Reading a Helical Binder Against an OmpA-like Protein

The target is an OmpA-like domain-containing protein from Betaproteobacteria, and the chain used here may be only one domain of it. Domains of this family are best known for holding the bacterial outer membrane to the cell wall.

Target sequence: MFYKIASLAICASLLMGCAGTKQAAQNAAMNAAAAQDPQGKTIVAKVTAELDQATTKVIEETGNKTIAKDPTLIPFEKMSSKLTPVTEQQVRALAPALVIAKQIVVTGFCNGREVGNASSAARARAMVVKSLLVESGISSIRITVRADTKQKLHAVRISFNG

The binder is a 70-residue miniprotein whose two helices both face the target.

Starting binder sequence: SEKERRIIALLDELSDRARELVREIERQKRKVARSGSDEDKETLNQLIYLEMRANVMRMLAKPRKAKVRA

The site is mostly helical. One stretch of target helix, from Gln39 to Ala68, mixes greasy residues (Val44, Val47, Leu51, Val58) with charged ones (Lys46, Glu50, Asp52, Lys57, Glu61). A second, from Val86 to Leu98, adds Leu94, Ala97 and Leu98, with Pro71, Ile100 and Phe160 close by. Structures and outcomes here are all computed; nobody has measured binding. Each variant is compared with the reference, the best design so far.

1. Begin on the binder's second helix with L50Y/M52E. In the reference, binder Leu50 rests against target Val44, Val47, Thr48 and Leu51, while Met52 sits among Pro71, Leu94, Leu98 and Phe160. Can you say whether this pair weakens or strengthens the binder's grip? It weakens it, and the predicted drop is large. The model finds no arrangement it trusts, so there are no new contacts to read. Perhaps Glu52 brings a charge where the target is greasy, but the two swaps are not separated.

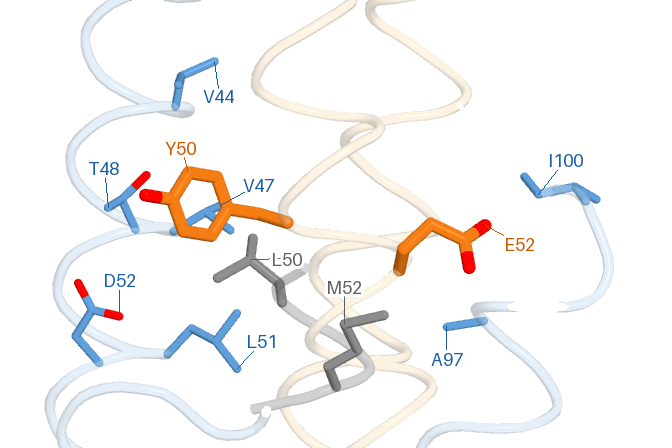
Close-up of L50Y/M52E, with the old side chains in gray, the new ones in orange and target residues, including Val44, Val47 and Leu51, in blue. The close-ups each come from a single predicted structure, whose polar contacts are dashed; the description keeps to bonds found in a majority of the models.

2. Now keep position 52 greasy: Y49M/M52F. Binder Tyr49 lies on target Pro71 and Thr72, and Met52 fills the same pocket as before. If we make these swaps, do we lose affinity? Yes, predicted affinity falls a long way. Again no dependable pose emerges, so the contacts cannot explain the result. Phe52 is still hydrophobic, which suggests that greasiness alone may not be enough here.

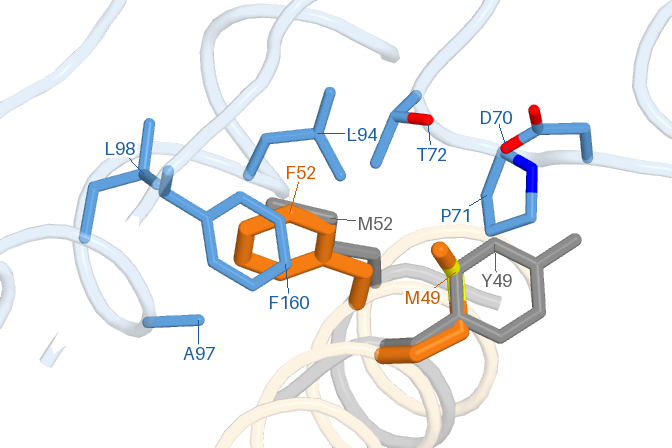
Close-up of Y49M/M52F near target residues Pro71, Thr72, Leu94, Leu98 and Phe160.

3. Consider E24N/E39Q/R53Y. Binder Glu24 touches target Ile43, Glu39 sits near the like-charged Asp37, and Arg53 covers Leu51 and Pro71 while forming a salt bridge with Asp52. Would this trio strengthen how the binder grips the target? No, the grip is predicted to weaken. Asn24 loses steady contact and Gln39 only grazes Asp37 and Lys41. Tyr53 keeps Leu51 and Pro71 and gains a hydrogen bond to Thr55, but it has no positive charge for Asp52, a likely part of the cost.

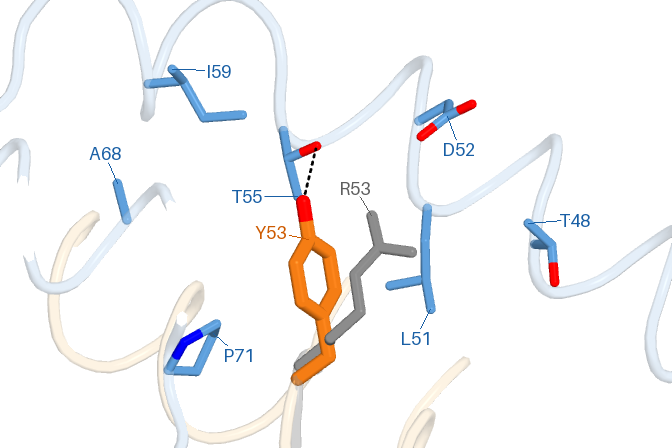
Close-up of R53Y near target residues Leu51, Asp52, Thr55 and Pro71.

4. What about two modest enlargements, L44F/V56I? Binder Leu44 meets target Ile100 and Gly162; Val56 meets Ile67 and Pro71. Suppose someone swapped these in. Would that be an upgrade for binding? No, a predicted downgrade. Phe44 keeps both its neighbors, and Ile56 keeps Pro71 while trading Ile67 for Gln90 and Leu94. Elsewhere, binder Lys29 leaves Ile100 and Arg53 leaves Pro71. The extra bulk may disturb the fit, though the contacts single out no cause.

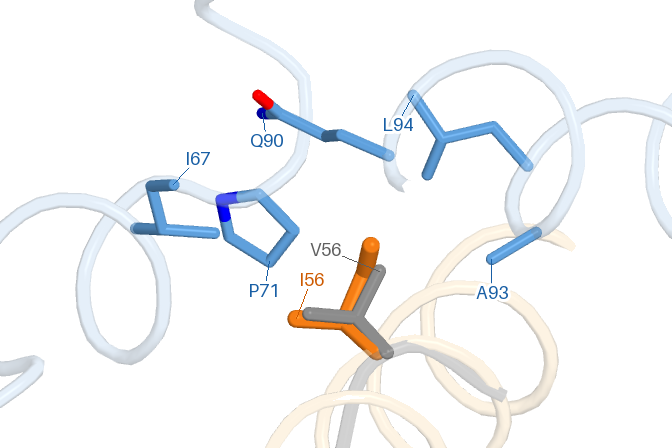
Close-up of V56I near target residues Ile67, Pro71, Gln90 and Leu94.

5. Next comes L11A/E24R/R53Q. Binder Leu11 only brushes target Val58 and Glu61, Glu24 touches Ile43, and Arg53 has its Asp52 salt bridge plus Leu51 and Pro71. Does this trio strengthen how the binder holds onto the target? No, binding is predicted to get weaker. Ala11 reaches nothing steadily, Arg24 still covers Ile43, and Gln53 retains only Pro71. As with Tyr53, the uncharged Gln53 cannot pair with Asp52, which probably contributes.

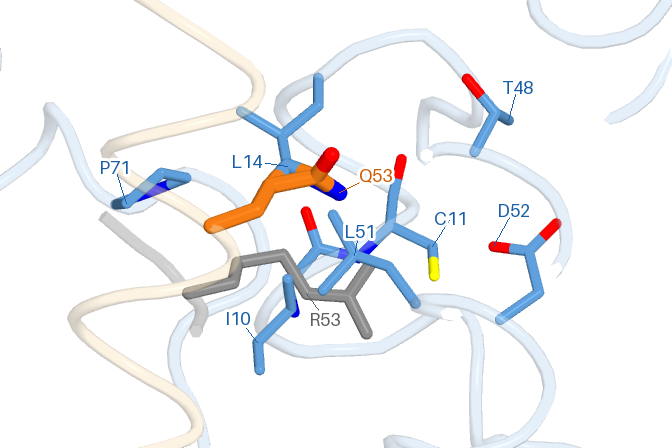
Close-up of R53Q near target residues Leu51, Asp52 and Pro71.

6. Take R17G/M57L. Binder Arg17, on the first helix, forms a salt bridge with target Glu50, and Met57, on the second, sits against Leu51, Ala54 and Val58. Can you say whether this pair weakens or strengthens the grip? It strengthens it, according to the prediction. Gly17 touches nothing, while Leu57 meets Ala54, Thr55, Val58 and Ala68. New salt bridges link binder Arg6 to Glu61 and Glu13 to Lys57. Leu57 plausibly suits its greasy surroundings, but the gain belongs to the pair. Both swaps are carried forward into a new reference.

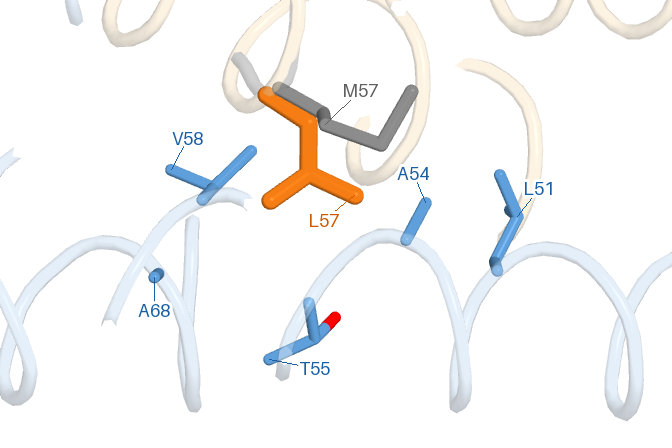
Close-up of M57L near target residues Leu51, Ala54, Thr55, Val58 and Ala68.

7. Now test one of those salt bridges with E13Q/K67R. Binder Glu13 pairs with target Lys57; Lys67 has no steady contact. If we make these swaps, do we lose affinity? No, predicted affinity is essentially kept, and the reference stands. Gln13 merely skims Glu50, Ala54 and Lys57, and Arg67 remains idle. The charge pair at position 13 seems to matter little to the prediction.

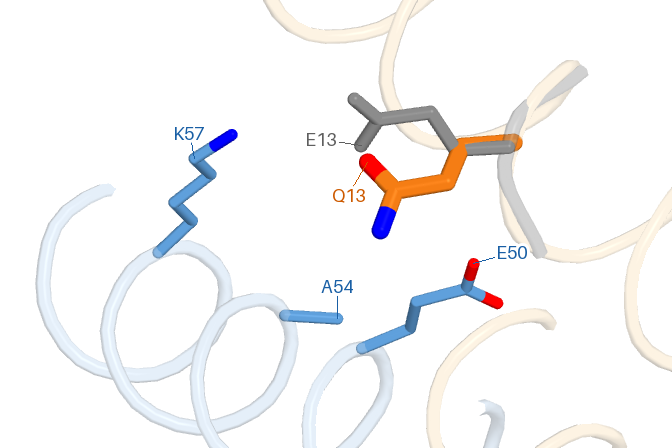
Close-up of E13Q near target residues Glu50, Ala54 and Lys57.

8. Try E24A/T43I/M59A. Binder Glu24 hydrogen-bonds to target Gln39 and also touches Gly40 and Ile43. Thr43 lies on Gly40 and hydrogen-bonds to Lys41, and Met59 covers Gln89 and Gln90. Would this trio strengthen the binder's grip? No, it is predicted to weaken it. Ala24 keeps only Ile43, the binder's new Ile43 lies on Gly40 and Lys41, and Ala59 retains just a backbone hydrogen bond to Gln89. Binder Arg27 also loses its salt bridge with Asp37. Two shortened side chains probably leave less surface covered.

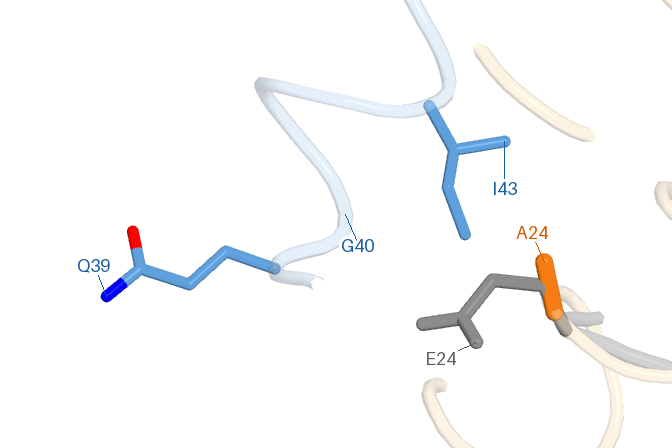
Close-up of E24A near target residues Gln39, Gly40 and Ile43.

9. Add positive charge with E39K/L44R. Binder Glu39 grazes target Ala34 and Lys41, and Leu44 rests on Ile100. Suppose someone swapped these in. Would that be an upgrade? No, a steep predicted downgrade. Lys39 just brushes Gln36. Arg44 hydrogen-bonds to the backbone of Gly162 but sits near Lys102, and that like charge is a likely penalty. Three salt bridges on the binder's first helix, from Arg6, Glu13 and Glu20, vanish too.

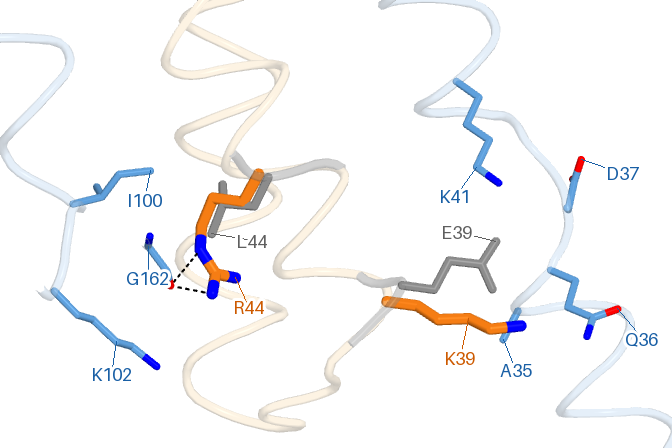
Close-up of E39K/L44R near target residues Gln36, Lys41, Ile100, Lys102 and Gly162.

10. Move along the second helix to E39A/V56P/L60E. Binder Glu39 has only its grazing contacts, Val56 touches target Pro71, Gln90 and Leu94, and Leu60 sits among Val58, Asn64, Ile67 and Ala68. Does this trio strengthen how the binder holds on? No, binding is predicted to become far weaker. Ala39 and Pro56 have no steady contact, while Glu60 hydrogen-bonds to Asn64 and keeps Ile67 but loses Val58 and Ala68. A charge replacing a greasy side chain is one plausible cause, though the trio is not untangled.

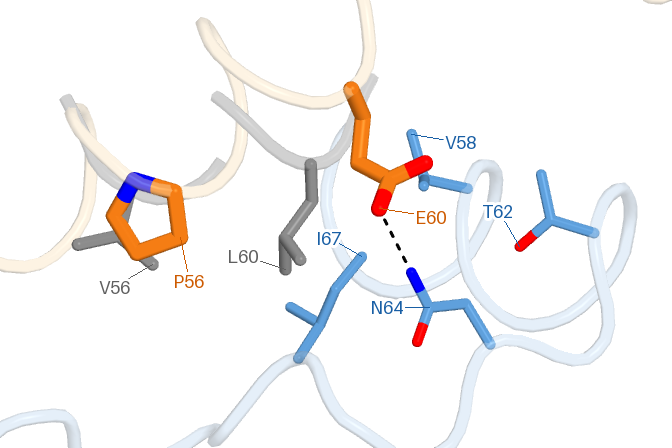
Close-up of V56P/L60E near target residues Val58, Asn64 and Ile67, with the old binder laid onto the new pose.

11. Look at L10G/E39K/N45V. Binder Leu10 covers target Ala54 and Lys57, and Glu39 grazes Ala34 and Lys41. Asn45 touches Phe160 and hydrogen-bonds to Asn161 and to the backbone of Gly162. Can you say whether the trio weakens or strengthens the grip? It weakens it, by a large predicted margin. Gly10 and Lys39 contact nothing steadily. Val45 still touches Phe160 and Asn161, but its nonpolar side chain cannot replace the lost hydrogen bonds, which may be part of the damage.

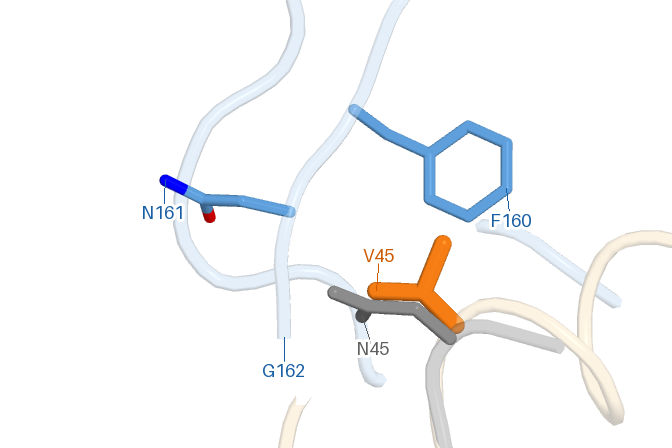
Close-up of N45V near target residues Phe160, Asn161 and Gly162.

12. Return to two swaps seen earlier, this time without T43I: E24A/M59A. Binder Glu24 again starts with target Gln39, Gly40 and Ile43, and Met59 with Gln89 and Gln90. If we make this pair, do we lose affinity? Yes, predicted affinity falls sharply. Ala24 holds only Ile43, and Ala59 keeps Gln89 alone. Binder Arg27 loses Asp37, and Asn45 loses its hydrogen bond to Asn161. So T43I is not needed for a loss, and the smaller side chains again look like the likely problem.

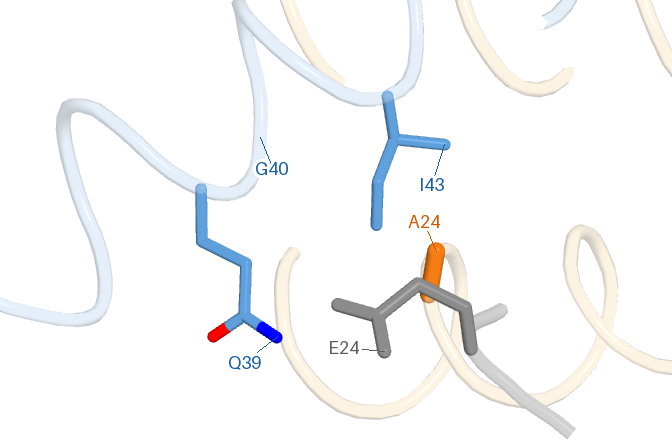
Close-up of E24A, without T43I, near target residues Gln39, Gly40 and Ile43.

13. Go back to position 50 with L50E/A61S. Binder Leu50 rests on target Val44, Val47, Thr48 and Leu51; Ala61 grazes Val58 and Thr62. Would this pair strengthen the grip? No, it is predicted to weaken it greatly. Glu50 gains a hydrogen bond to Thr48 and keeps Leu51, but leaves Val44 and Val47. Ser61 only skims Val58. A charged side chain is probably a poor partner for those two valines.

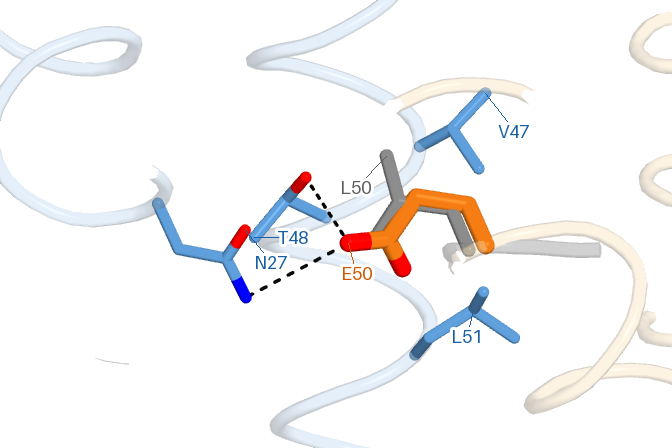
Close-up of L50E near target residues Val47, Thr48 and Leu51, with the old binder laid onto the new pose.

14. Weigh R6W/L14V/N55R. Binder Arg6 forms a salt bridge with target Glu61, Leu14 grazes Leu51 and Ala54, and Asn55 touches Ala93 and hydrogen-bonds to its backbone. Suppose someone swapped these in. Would that be an upgrade? No, a predicted downgrade. Trp6 finds no steady partner, Val14 meets Lys57, and Arg55 covers Ala93 and Pro96 without the hydrogen bond. Trp6 has no charge to offer Glu61, which may account for some of the loss.

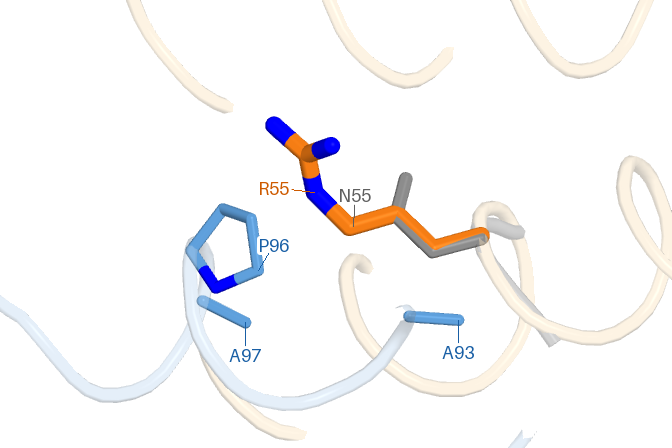
Close-up of N55R near target residues Ala93, Pro96 and Ala97.

15. Consider K31A/M59A. Binder Lys31 forms a salt bridge with target Asp37, and Met59 covers Gln89 and Gln90. Does this pair strengthen how the binder holds on? No, binding is predicted to get much weaker. Ala31 touches nothing, and Ala59 again keeps only Gln89. Losing the positive charge opposite Asp37 likely hurts, but M59A is present as well, so the blame stays shared.

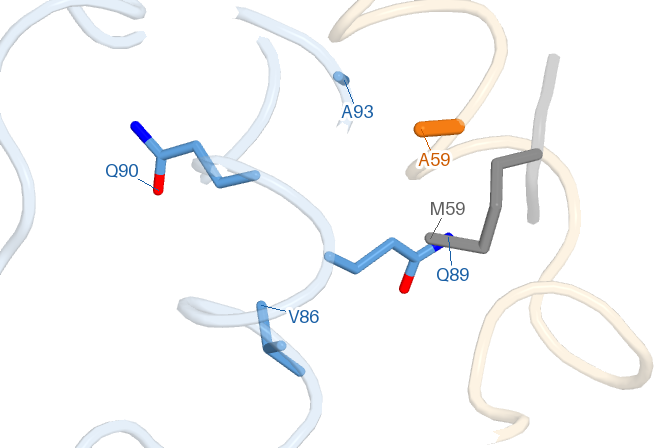
Close-up of M59A near target residues Val86, Gln89, Gln90 and Ala93.

16. Now add greasy bulk: G17I/A61L/K65L. Binder Gly17 and Lys65 have no steady contact, and Ala61 only grazes target Val58 and Thr62. Can you say whether this trio weakens or strengthens the grip? It is predicted to strengthen it. Ile17 settles on Glu50 and Leu51, and Leu61 on Val58, while Leu65 still touches nothing. Binder Lys3 gains a salt bridge with Glu61, though Glu13 loses its own with Lys57. Extra hydrophobic cover is a reasonable explanation, shared among the trio. All three swaps are carried forward into a new reference.

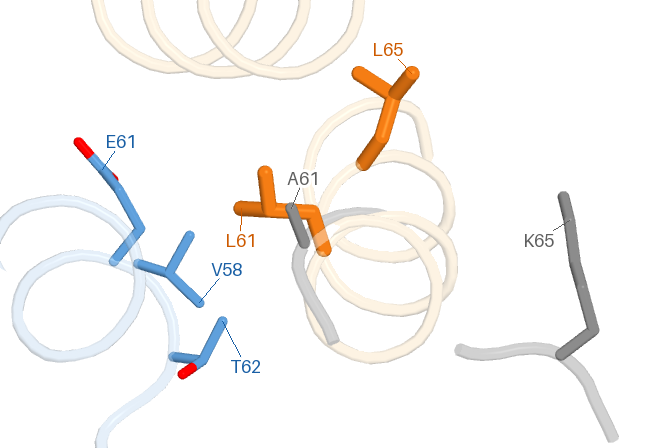
Close-up of A61L/K65L near target residues Val58, Glu61 and Thr62.

17. Last, L10G/E24A/E51Y. Binder Leu10 covers target Ala54, Lys57 and Val58, Glu24 hydrogen-bonds to Gln39 and touches Ile43, and Glu51 lies on Ala97. If we make these swaps, do we lose affinity? No, predicted affinity is roughly kept, and the reference stays. Gly10 has no contact and Ala24 keeps Ile43, while Tyr51 reaches Pro96, Ala97 and Ile100. The larger aromatic side chain may offset what the other two give up.

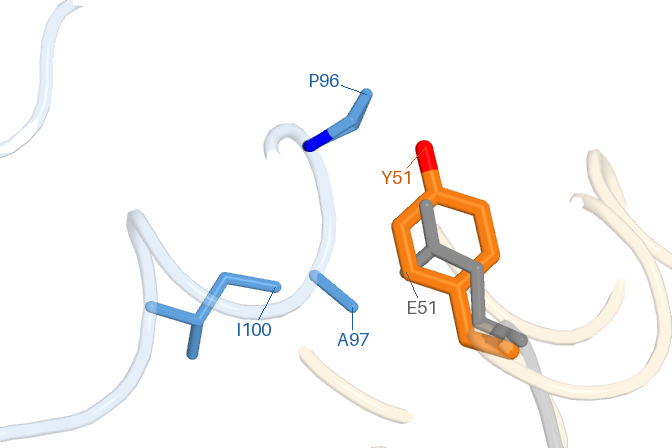
Close-up of E51Y near target residues Pro96, Ala97 and Ile100.

The overall best is therefore the reference set by variant 16. It differs from the start by R17I, M57L, A61L and K65L, and is predicted to bind far better.

Final binder sequence: SEKERRIIALLDELSDIARELVREIERQKRKVARSGSDEDKETLNQLIYLEMRANVLRMLLKPRLAKVRA

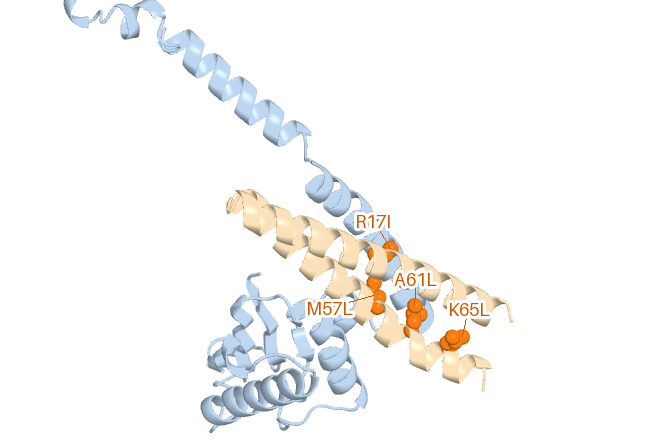
The whole final complex, with the target in pale blue, the binder in pale orange and the side chains that differ from the start as orange spheres.

What does this target want from a binder? The predictions favor a second helix with a greasy face. Positions 50, 52, 56 and 60 carry much of the interface and call for hydrophobic side chains of the right shape: Leu, Met, Val and Leu. Every change tried there is predicted to hurt, always in company, including the hydrophobic M52F and V56I. Leu57, Leu61 and Ile17 extend that cover, and each arrived in a set predicted to help.

Polar and charged side chains matter at particular spots. Arg53 faces target Asp52, and both uncharged replacements came with losses. Asn45 suits the polar edge at Asn161 and Gly162, while Lys31 and Arg6 answer Asp37 and Glu61; each was tested once, alongside other swaps. Met59 looks worth keeping, since Ala there accompanied a loss three times.

Not every contact seems precious. The salt bridge from Glu13 can go at little predicted cost, and Gly10 and Ala24 were tolerated together with Tyr51, though both also appeared in losing sets. What the predictions advise against is charge on the greasy face, positive charge at position 44 near target Lys102, and proline at position 56.